The starting design is a 63-residue minibinder directed at an acyl-CoA thioesterase from Gammaproteobacteria. Every structure and binding effect described here is computed, not measured.

Target sequence: MTNEKPFCHLLRVRYGECDAQQVVFNSRYLDYVDVAVTEFTRALWGDYNELLKSGYDNQVVSAKVDWKASARFDDVLAIYVELQRLGNTSYTLGVDIRRRADQLALAEVSMTYVSLDARMMTKIPVPDEMRAALQKGAPGLVVDQAGVNQMGVK

Starting binder sequence: GFRFENDAARMTIEAREVDGGLRFTATVEFLSDDPAERRRGRRDFLRMLRLFDRELAEALLAS

A model of the two together, with the target as the first chain:
């Protein structure tokens, strides 16, 4: 049992993601989720294209987004990803998006996926290896797309 | 709240009172197994969120 934070992806908000008042467009939060979840699953079981070649796929079947506060241009986002629920053929990832500087909660997102046979496009049980990886997660791992750790953060 | 459904997706935006302010929750369920229809559903959901951008920002700033 560990007290480490969940897997975390760091990214910096850019101009093109914001409105005229430098506030992030609400739809952009789903792009941030996609980026963070991609890196989370890469840490768990590798590249998506390799997963497809093995005959397995997954697809988003639902999402829920709760906005709590606004992100702004040049904020660094800390995006935490962890398992919320694991079913037979489905699983839900919780994504907690915070401003890194002060950990202010910005949004909470739940993404529900189904496990699929890639050729038949039919639901299959989550494979045992992937089930075990989801339960373990990647606590303590940080993927730093923002470069804040490279700037000599002590 | 706002609700919208077509063959590709069912979408909602709900508001609720939290600590004297408004908080918004959006949901989407993708209704088709066809990749093209799922892509359309995602695009429609994102478009809905953009229509709500001003209202949500105003609520968050007021709280």
């Amino acid at each position: 049992m560990t007290n480490e934070k969940p897997f975390c992806h760091l990214l910096r908000v850019r101009y093109g993601e914001c409105d005229a008042q430098q506030v992030v467009f609400n739809s952009r939060y789903l792009d941030y989720v996609d980026v963070a979840v991609t890196e989370f699953t890469r840490a768990l079981w590798g590249d998506y294209n390799e997963l497809l070649k093995s005959g397995y796929d997954n697809q988003v079947v639902s999402a829920k987004v709760d906005w709590k506060a606004s992100a702004r241009f040049d904020d660094v986002l800390a995006i935490y990803v962890e398992l919320q629920r694991l079913g037979n053929t489905s699983y839900t990832l919780g994504v907690d998006i915070r401003r890194r500087a002060d950990q202010l909660a910005l949004a909470e997102v739940s993404m529900t996926y189904v496990s699929l046979d890639a050729r038949m496009m039919t639901k299959i049980p989550v494979p045992d290896e992937m089930r075990a990886a989801l339960q373990k997660g990647a606590p303590g791992l940080v993927v730093d797309q923002a470069g804040v750790n490279q700037m000599g953060v002590k | 709240g706002f609700r919208f459904e077509n063959d590709a997706a069912r979408m909602t935006i709900e508001a609720r009172e939290v600590d004297g302010g408004l908080r918004f929750t959006a949901t989407v369920e993708f209704l088709s197994d066809d990749p093209a229809e799922r892509r359309r559903g995602r695009r429609d959901f994102l478009r809905m969120l953009r229509l709500f951008d001003r209202e949500l920002a105003e609520a968050l700033l007021a709280s």

The binder's third strand lies alongside a target strand, where binder Phe24, Ala26, Val28 and Phe30 make backbone hydrogen bonds with target Trp67, Val65, Ala63 and Val61, respectively. The binder's helix covers the neighboring surface, resting Phe45 and Leu46 on target Leu30, and Leu49 on target Ser27 and Trp67. Each candidate is compared with the reference, the best design so far, beginning with this one.

## Candidate 1: V28I

Binder Val28 pairs its backbone with target Ala63 and packs against it. With isoleucine here, the candidate ranks about the same, and the reference stays. Ile28 keeps those contacts, probably because both side chains are beta-branched and suit a strand.

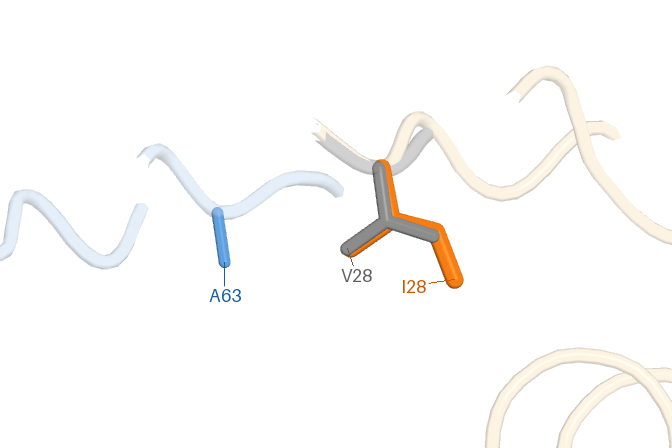
V28I beside target Ala63, with the old side chain in gray, the new one in orange and the target in blue. Throughout, dashed lines are the polar contacts of just the one model drawn; the text follows the consensus of the predictions, so the two can differ.

## Candidate 2: L49E

Leu49, on the binder's helix, rests against target Ser27 and Trp67. Glutamate makes a far poorer predicted binder, with no reliable placement on the target. The swap likely forces a charge into a sheltered spot beside the tryptophan ring, where giving up water is costly.

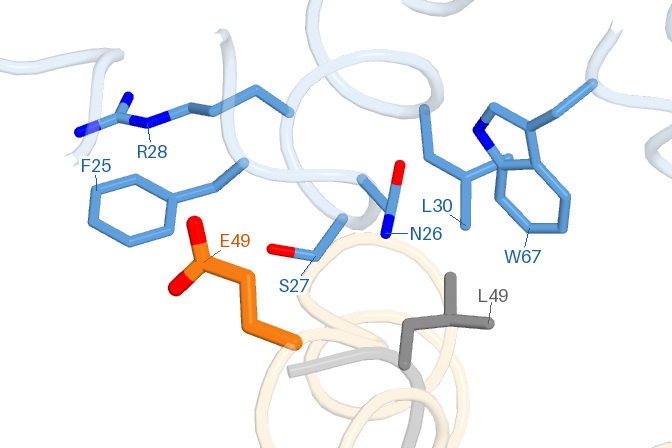
L49E, overlaid on the earlier pose, near target Ser27, Leu30 and Trp67.

## Candidate 3: T25S

Binder Thr25, in the pairing strand, leans on target Lys64 and hydrogen-bonds to Asp66. Serine is predicted to be harmless, though no improvement. It simply touches Asp66, which suggests that threonine's contacts are dispensable.

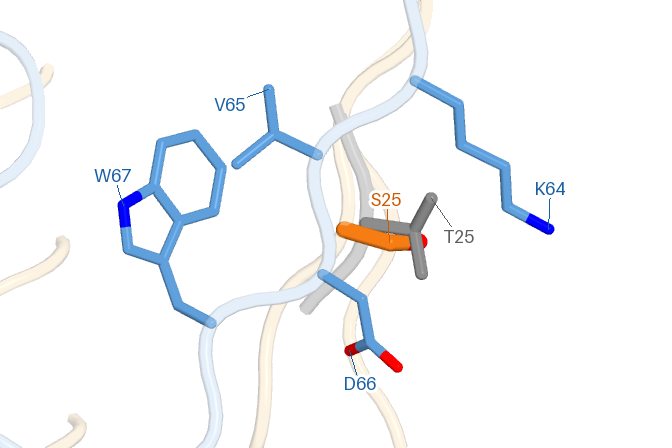
T25S with target Lys64, Val65, Asp66 and Trp67.

## Candidate 4: V28Y and E29S

These swaps change binder Val28, which sits on target Ala63, and Glu29, which only grazes target Val61 and Ser62. By the model, the candidate is much less likely to bind, and its position becomes uncertain. Tyrosine may be too bulky for the space between the paired strands, but the serine could share the blame.

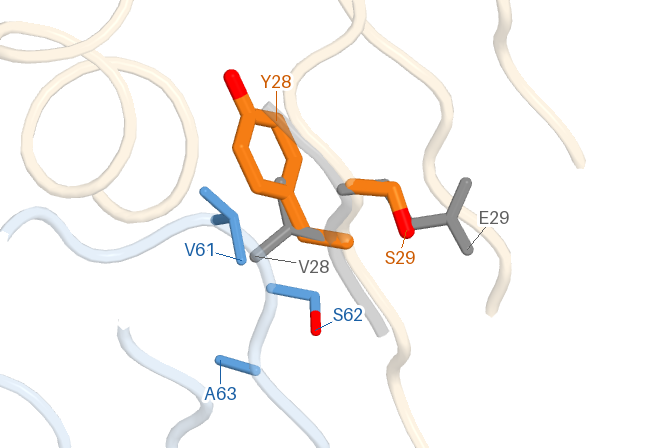
V28Y and E29S near target Val61, Ser62 and Ala63.

## Candidate 5: L49A

Alanine trims binder Leu49, the side chain lying on target Ser27 and Trp67. The candidate ranks far lower and has no dependable bound arrangement. Since alanine is uncharged and favors helices, the likely problem is lost nonpolar bulk. Glutamate's result may therefore reflect the missing leucine as well as the charge.

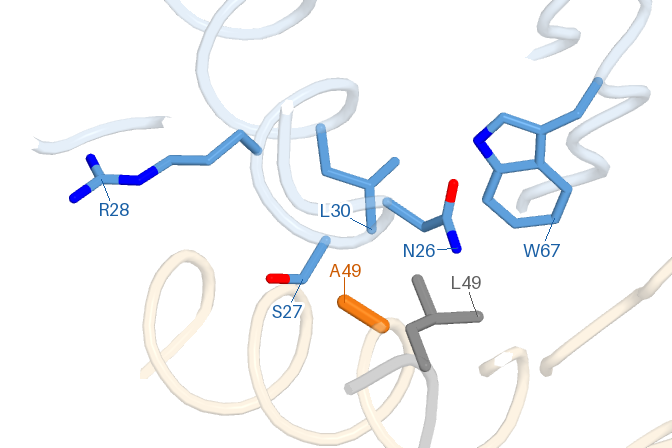
L49A, overlaid on the earlier pose, near target Ser27, Leu30 and Trp67.

## Candidate 6: R38Y

Arg38, early in the binder's helix, lies against target Gln59 and hydrogen-bonds to it. Tyrosine leaves the ranking essentially unchanged. The ring still meets Gln59, without the hydrogen bond, while binder Leu46 loses touch with target Leu30. In this design, packing on Gln59 seems to be enough.

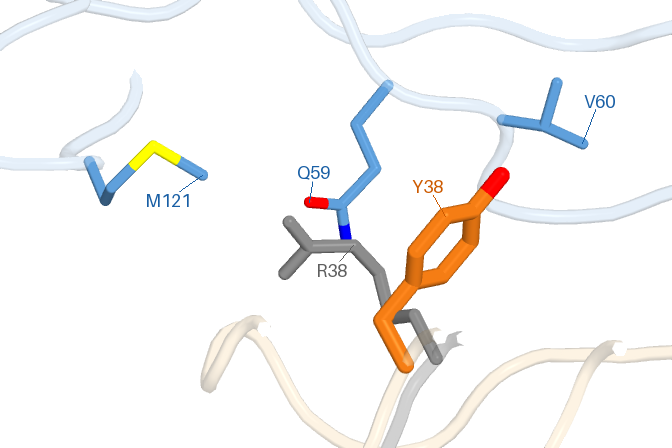
R38Y with target Gln59, Val60 and Met121.

## Candidate 7: A57R

Ala57, late in the binder's helix, has no lasting contact with the target. Arginine is predicted to be helpful, and this candidate becomes the reference. Arg57 forms a salt bridge with target Asp19 and touches Val23. Elsewhere, binder Arg16 gains a salt bridge to target Asp66, and binder Asp53 stops packing on target Asn26. A long, positive side chain plausibly extends the interface to an acidic loop that alanine cannot reach.

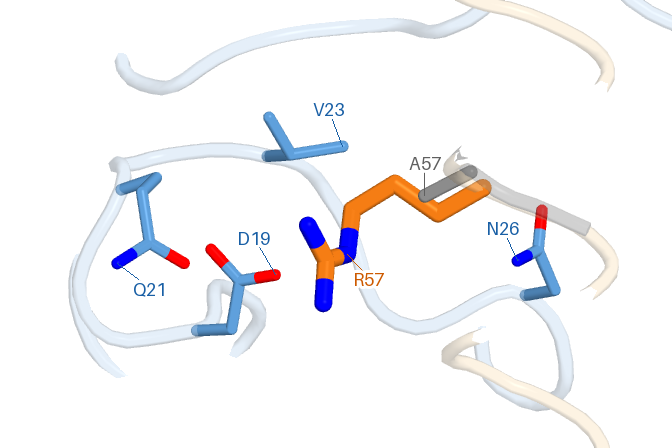
A57R with target Asp19, Gln21, Val23 and Asn26.

## Candidate 8: A26V

Binder Ala26 shares backbone hydrogen bonds with target Val65 and tucks against Trp67. The valine version ranks lower. Val26 keeps these contacts, and binder Pro35 reaches target Gln59 and Met121, but binder Leu56 leaves target Asn26 and Trp67, and Leu60 leaves target Ala69. The extra bulk may disturb the fit around the tryptophan.

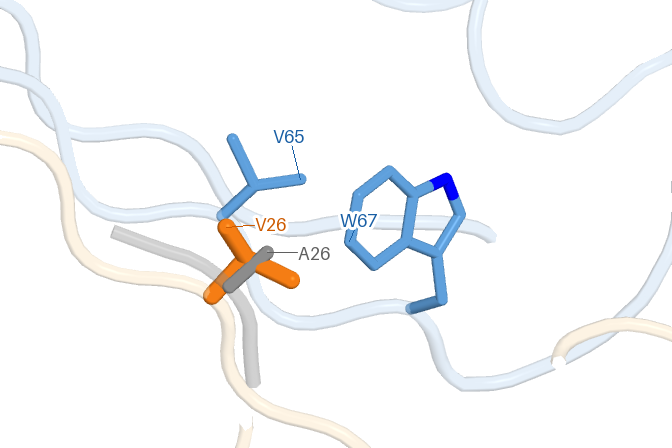
A26V beside target Val65 and Trp67.

## Candidate 9: E29M

Binder Glu29 only brushes target Val61 and Ser62. Methionine is neither a better nor a poorer predicted binder. Its contact is just as faint, so the added nonpolar surface probably finds little to cover.

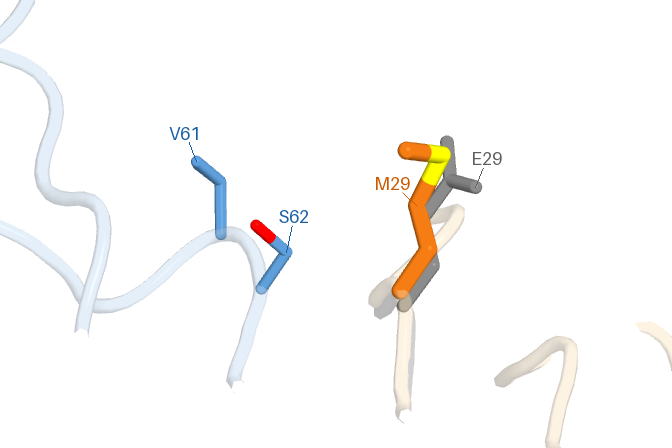
E29M near target Val61 and Ser62.

## Candidate 10: T25S

Now with Arg57 present, serine replaces binder Thr25, which contacts target Lys64 and hydrogen-bonds to Asp66. The ranking holds level, so threonine stays. Ser25 merely touches Asp66, and the salt bridge from binder Arg16 to Asp66 disappears. That bridge is thus unlikely to explain the gain from A57R.

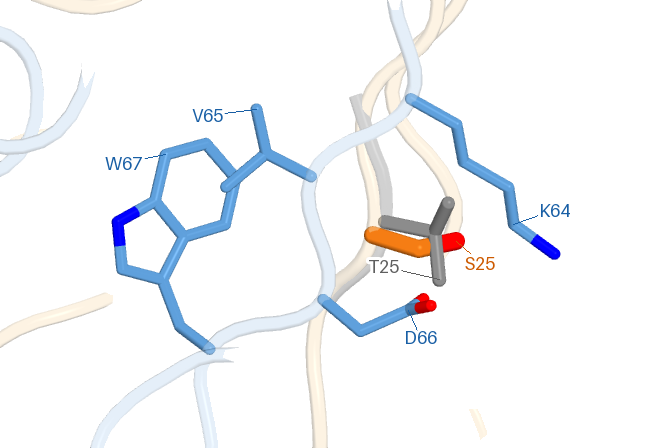
T25S with target Lys64, Val65, Asp66 and Trp67.

## Candidate 11: F30M

Binder Phe30, at the end of the pairing strand, packs on target Val60 and Val61 and bonds to the Val61 backbone. Methionine ranks higher and joins Arg57 in the reference. Met30 keeps the Val61 contacts and gives up Val60, while binder Pro35 gains a backbone hydrogen bond to target Gln59 and meets Met121. A flexible side chain may let this end settle more comfortably than a rigid ring does. The Pro35 contacts alone are no guarantee, since they also appear with A26V.

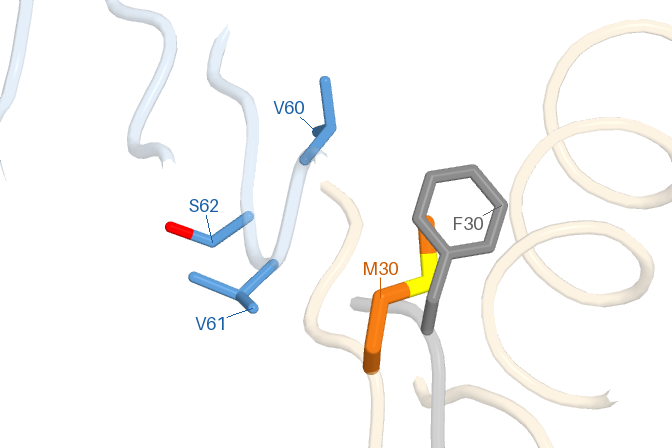
F30M with target Val60, Val61 and Ser62.

## Candidate 12: R38G and R42E

Both swaps are in the binder's helix, where Arg38 hydrogen-bonds to target Gln59 and Arg42 forms a salt bridge with target Asp34. Together they are predicted to be harmful. Gly38 hardly reaches Gln59, and Glu42 turns to target Val60, packing on it and bonding to its backbone. Farther along, binder Leu56 and Arg57 lose some packing. Glycine may loosen the helix, and glutamate may be repelled by Asp34, but their effects cannot be separated.

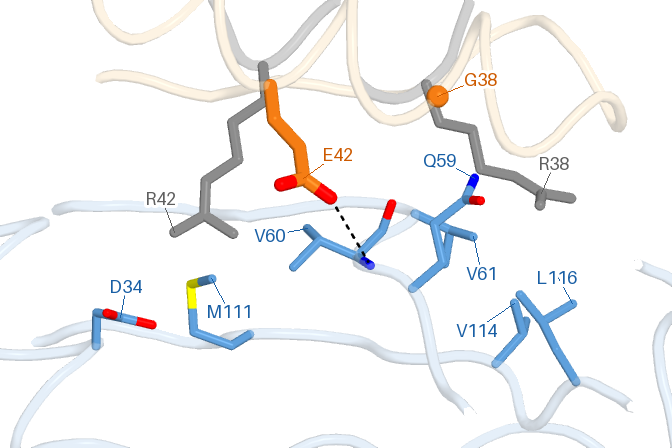
R38G and R42E with target Asp34, Gln59, Val60 and Val61.

## Candidate 13: R38Y

Tyrosine replaces binder Arg38 and its hydrogen bond to target Gln59, this time alongside Arg57 and Met30. The candidate ranks far lower. Tyr38 packs on target Gln59 and Val60 and bonds to the Val60 backbone, while binder Pro35 loses its backbone hydrogen bond to Gln59. The ring may disrupt the fit that arrives with Met30, though the contacts hardly explain so large a drop. A swap tolerated in one design needs retesting in the next.

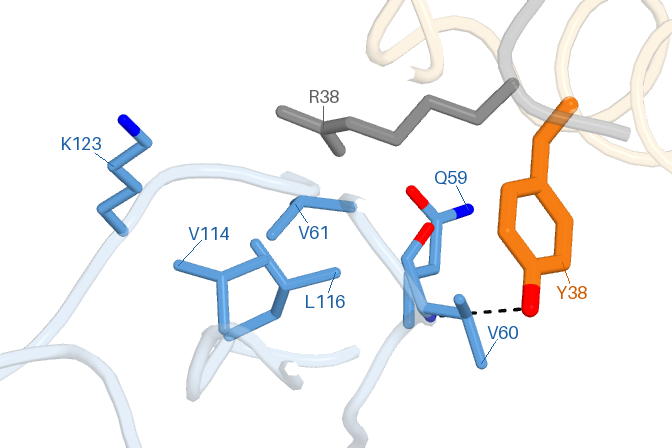
R38Y with target Gln59, Val60, Val61 and Leu116.

## Candidate 14: E29D and R42W

Binder Glu29 skims target Val61 and Ser62, and binder Arg42 pairs its charge with target Asp34. With aspartate and tryptophan in their places, the candidate is a better predicted binder, and both swaps enter the reference.

Trp42 gives up the salt bridge and spreads over target Leu30, Val60, Ala63 and Met111. Asp29 hydrogen-bonds to target Ser62, as does the backbone of binder Val28. Binder Leu56 and Leu60 let go of target Trp67, and Arg57 lets go of target Val23. Covering a nonpolar patch with a broad ring is an appealing explanation, but the shorter acid's hydrogen bond may also matter, and neither swap is tested alone.

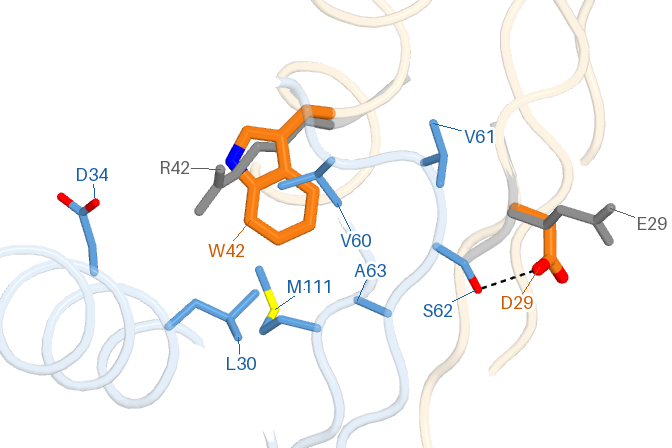
E29D and R42W with target Leu30, Val60, Ser62, Ala63 and Met111.

## Candidate 15: V28I

Binder Val28 now bonds through its backbone to target Ser62 and Ala63, and packs on the latter. Isoleucine is predicted to be harmless but no better, so valine remains. The same contacts persist, again suggesting room for a slightly larger side chain.

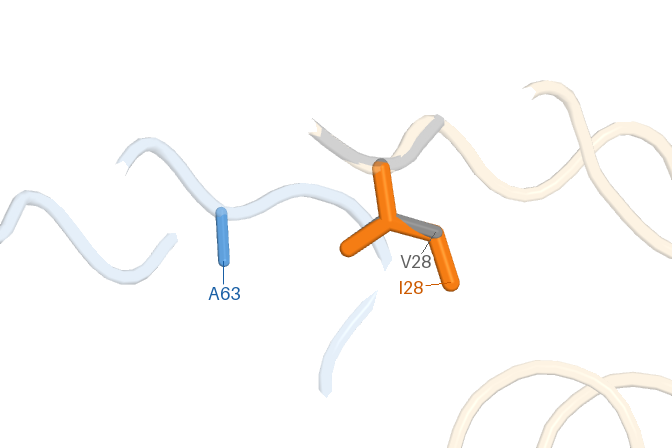
V28I beside target Ala63.

## Candidate 16: E17L

Glu17, on the binder's second strand, makes no regular contact with the target. By the model, the leucine version is about as likely to bind. Leu17 also stays clear of the target, which probably explains the indifference. Binder Arg38 picks up packing on target Val61, and Asp53 on target Asn26, without evident benefit.

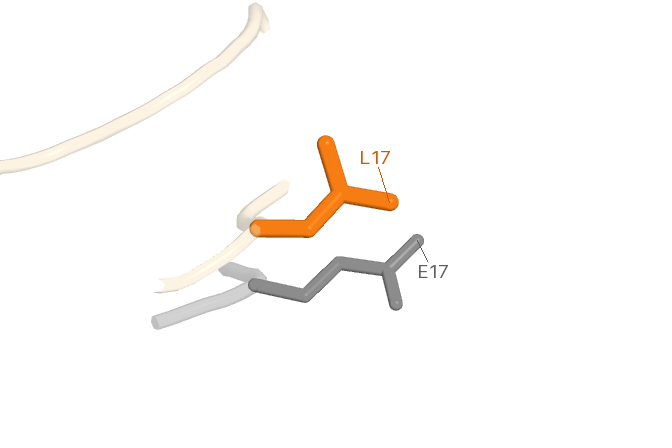
E17L, with no target residue close enough to be drawn.

## Candidate 17: A26V

In the reference carrying Asp29 and Trp42, valine replaces binder Ala26, which pairs with target Val65 and touches Trp67. The result is a poorer predicted binder. Val26 retains those contacts and none is lost elsewhere, so the contacts leave the drop unexplained. Still, the same outcome in two backgrounds suggests that space beside Trp67 is tight.

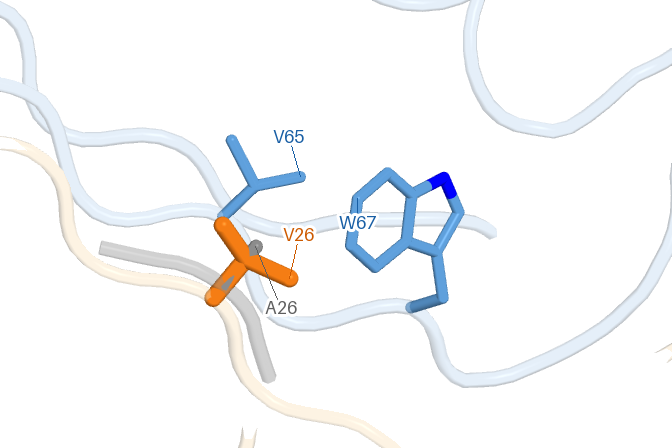
A26V beside target Val65 and Trp67.

## Candidate 18: T25S

Binder Thr25 still lies on target Lys64 and hydrogen-bonds to Asp66. Serine ranks about level with it, and the reference stands. Ser25 only grazes target Val65, Asp66 and Trp67, so this position appears to contribute little. Binder Arg57 also loses its salt bridge to target Asp19, a hint that the bridge is not essential in this background.

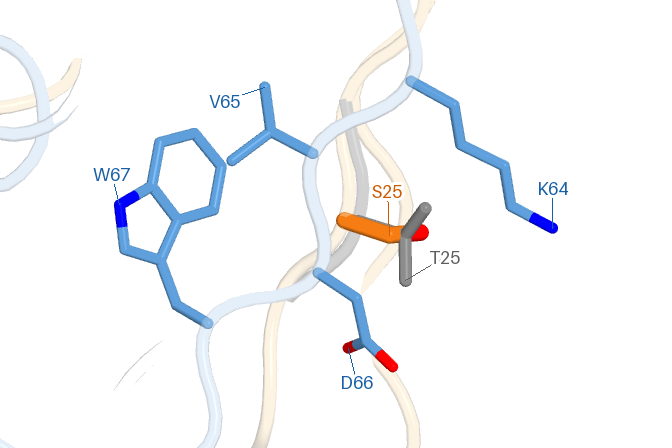
T25S with target Lys64, Val65, Asp66 and Trp67.

## The best design

The best design is candidate 14, which carries E29D, F30M, R42W and A57R. It ranks far higher than the start, and its interface is predicted with confidence.

Final binder sequence: GFRFENDAARMTIEAREVDGGLRFTATVDMLSDDPAERRRGWRDFLRMLRLFDRELREALLAS

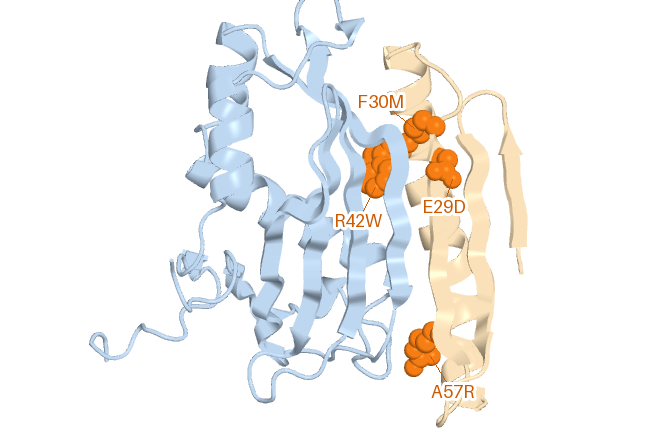
The final complex, with the target in pale blue, the binder in pale orange and the side chains that differ from the start as orange spheres.

## What this target wants

The predictions favor a binder strand paired with the target's backbone from Val61 to Trp67, with compact side chains where it packs. Binder position 26 prefers alanine to valine, position 28 accepts valine or isoleucine, and position 30 does better with methionine than phenylalanine. Position 25 takes threonine or serine equally well.

On the binder's helix, they favor nonpolar bulk. Leu49 against target Ser27 and Trp67 is especially sensitive, and Phe45 and Leu46 accompany it over target Leu30. Trp42 on the patch of target Leu30, Val60, Ala63 and Met111 is favored together with Asp29 at target Ser62. At the edges, long polar side chains suit: binder Arg38 by target Gln59, and Arg57 by target Asp19 and Gln21.

The predictions argue against shrinking or charging binder position 49, enlarging position 26 to valine, and placing tyrosine at 38 once Met30 and Arg57 are present. They also disfavor Tyr28 with Ser29, and Gly38 with Glu42. Nonpolar swaps that scarcely reach the target, as at binder positions 17 and 29, bring no predicted gain.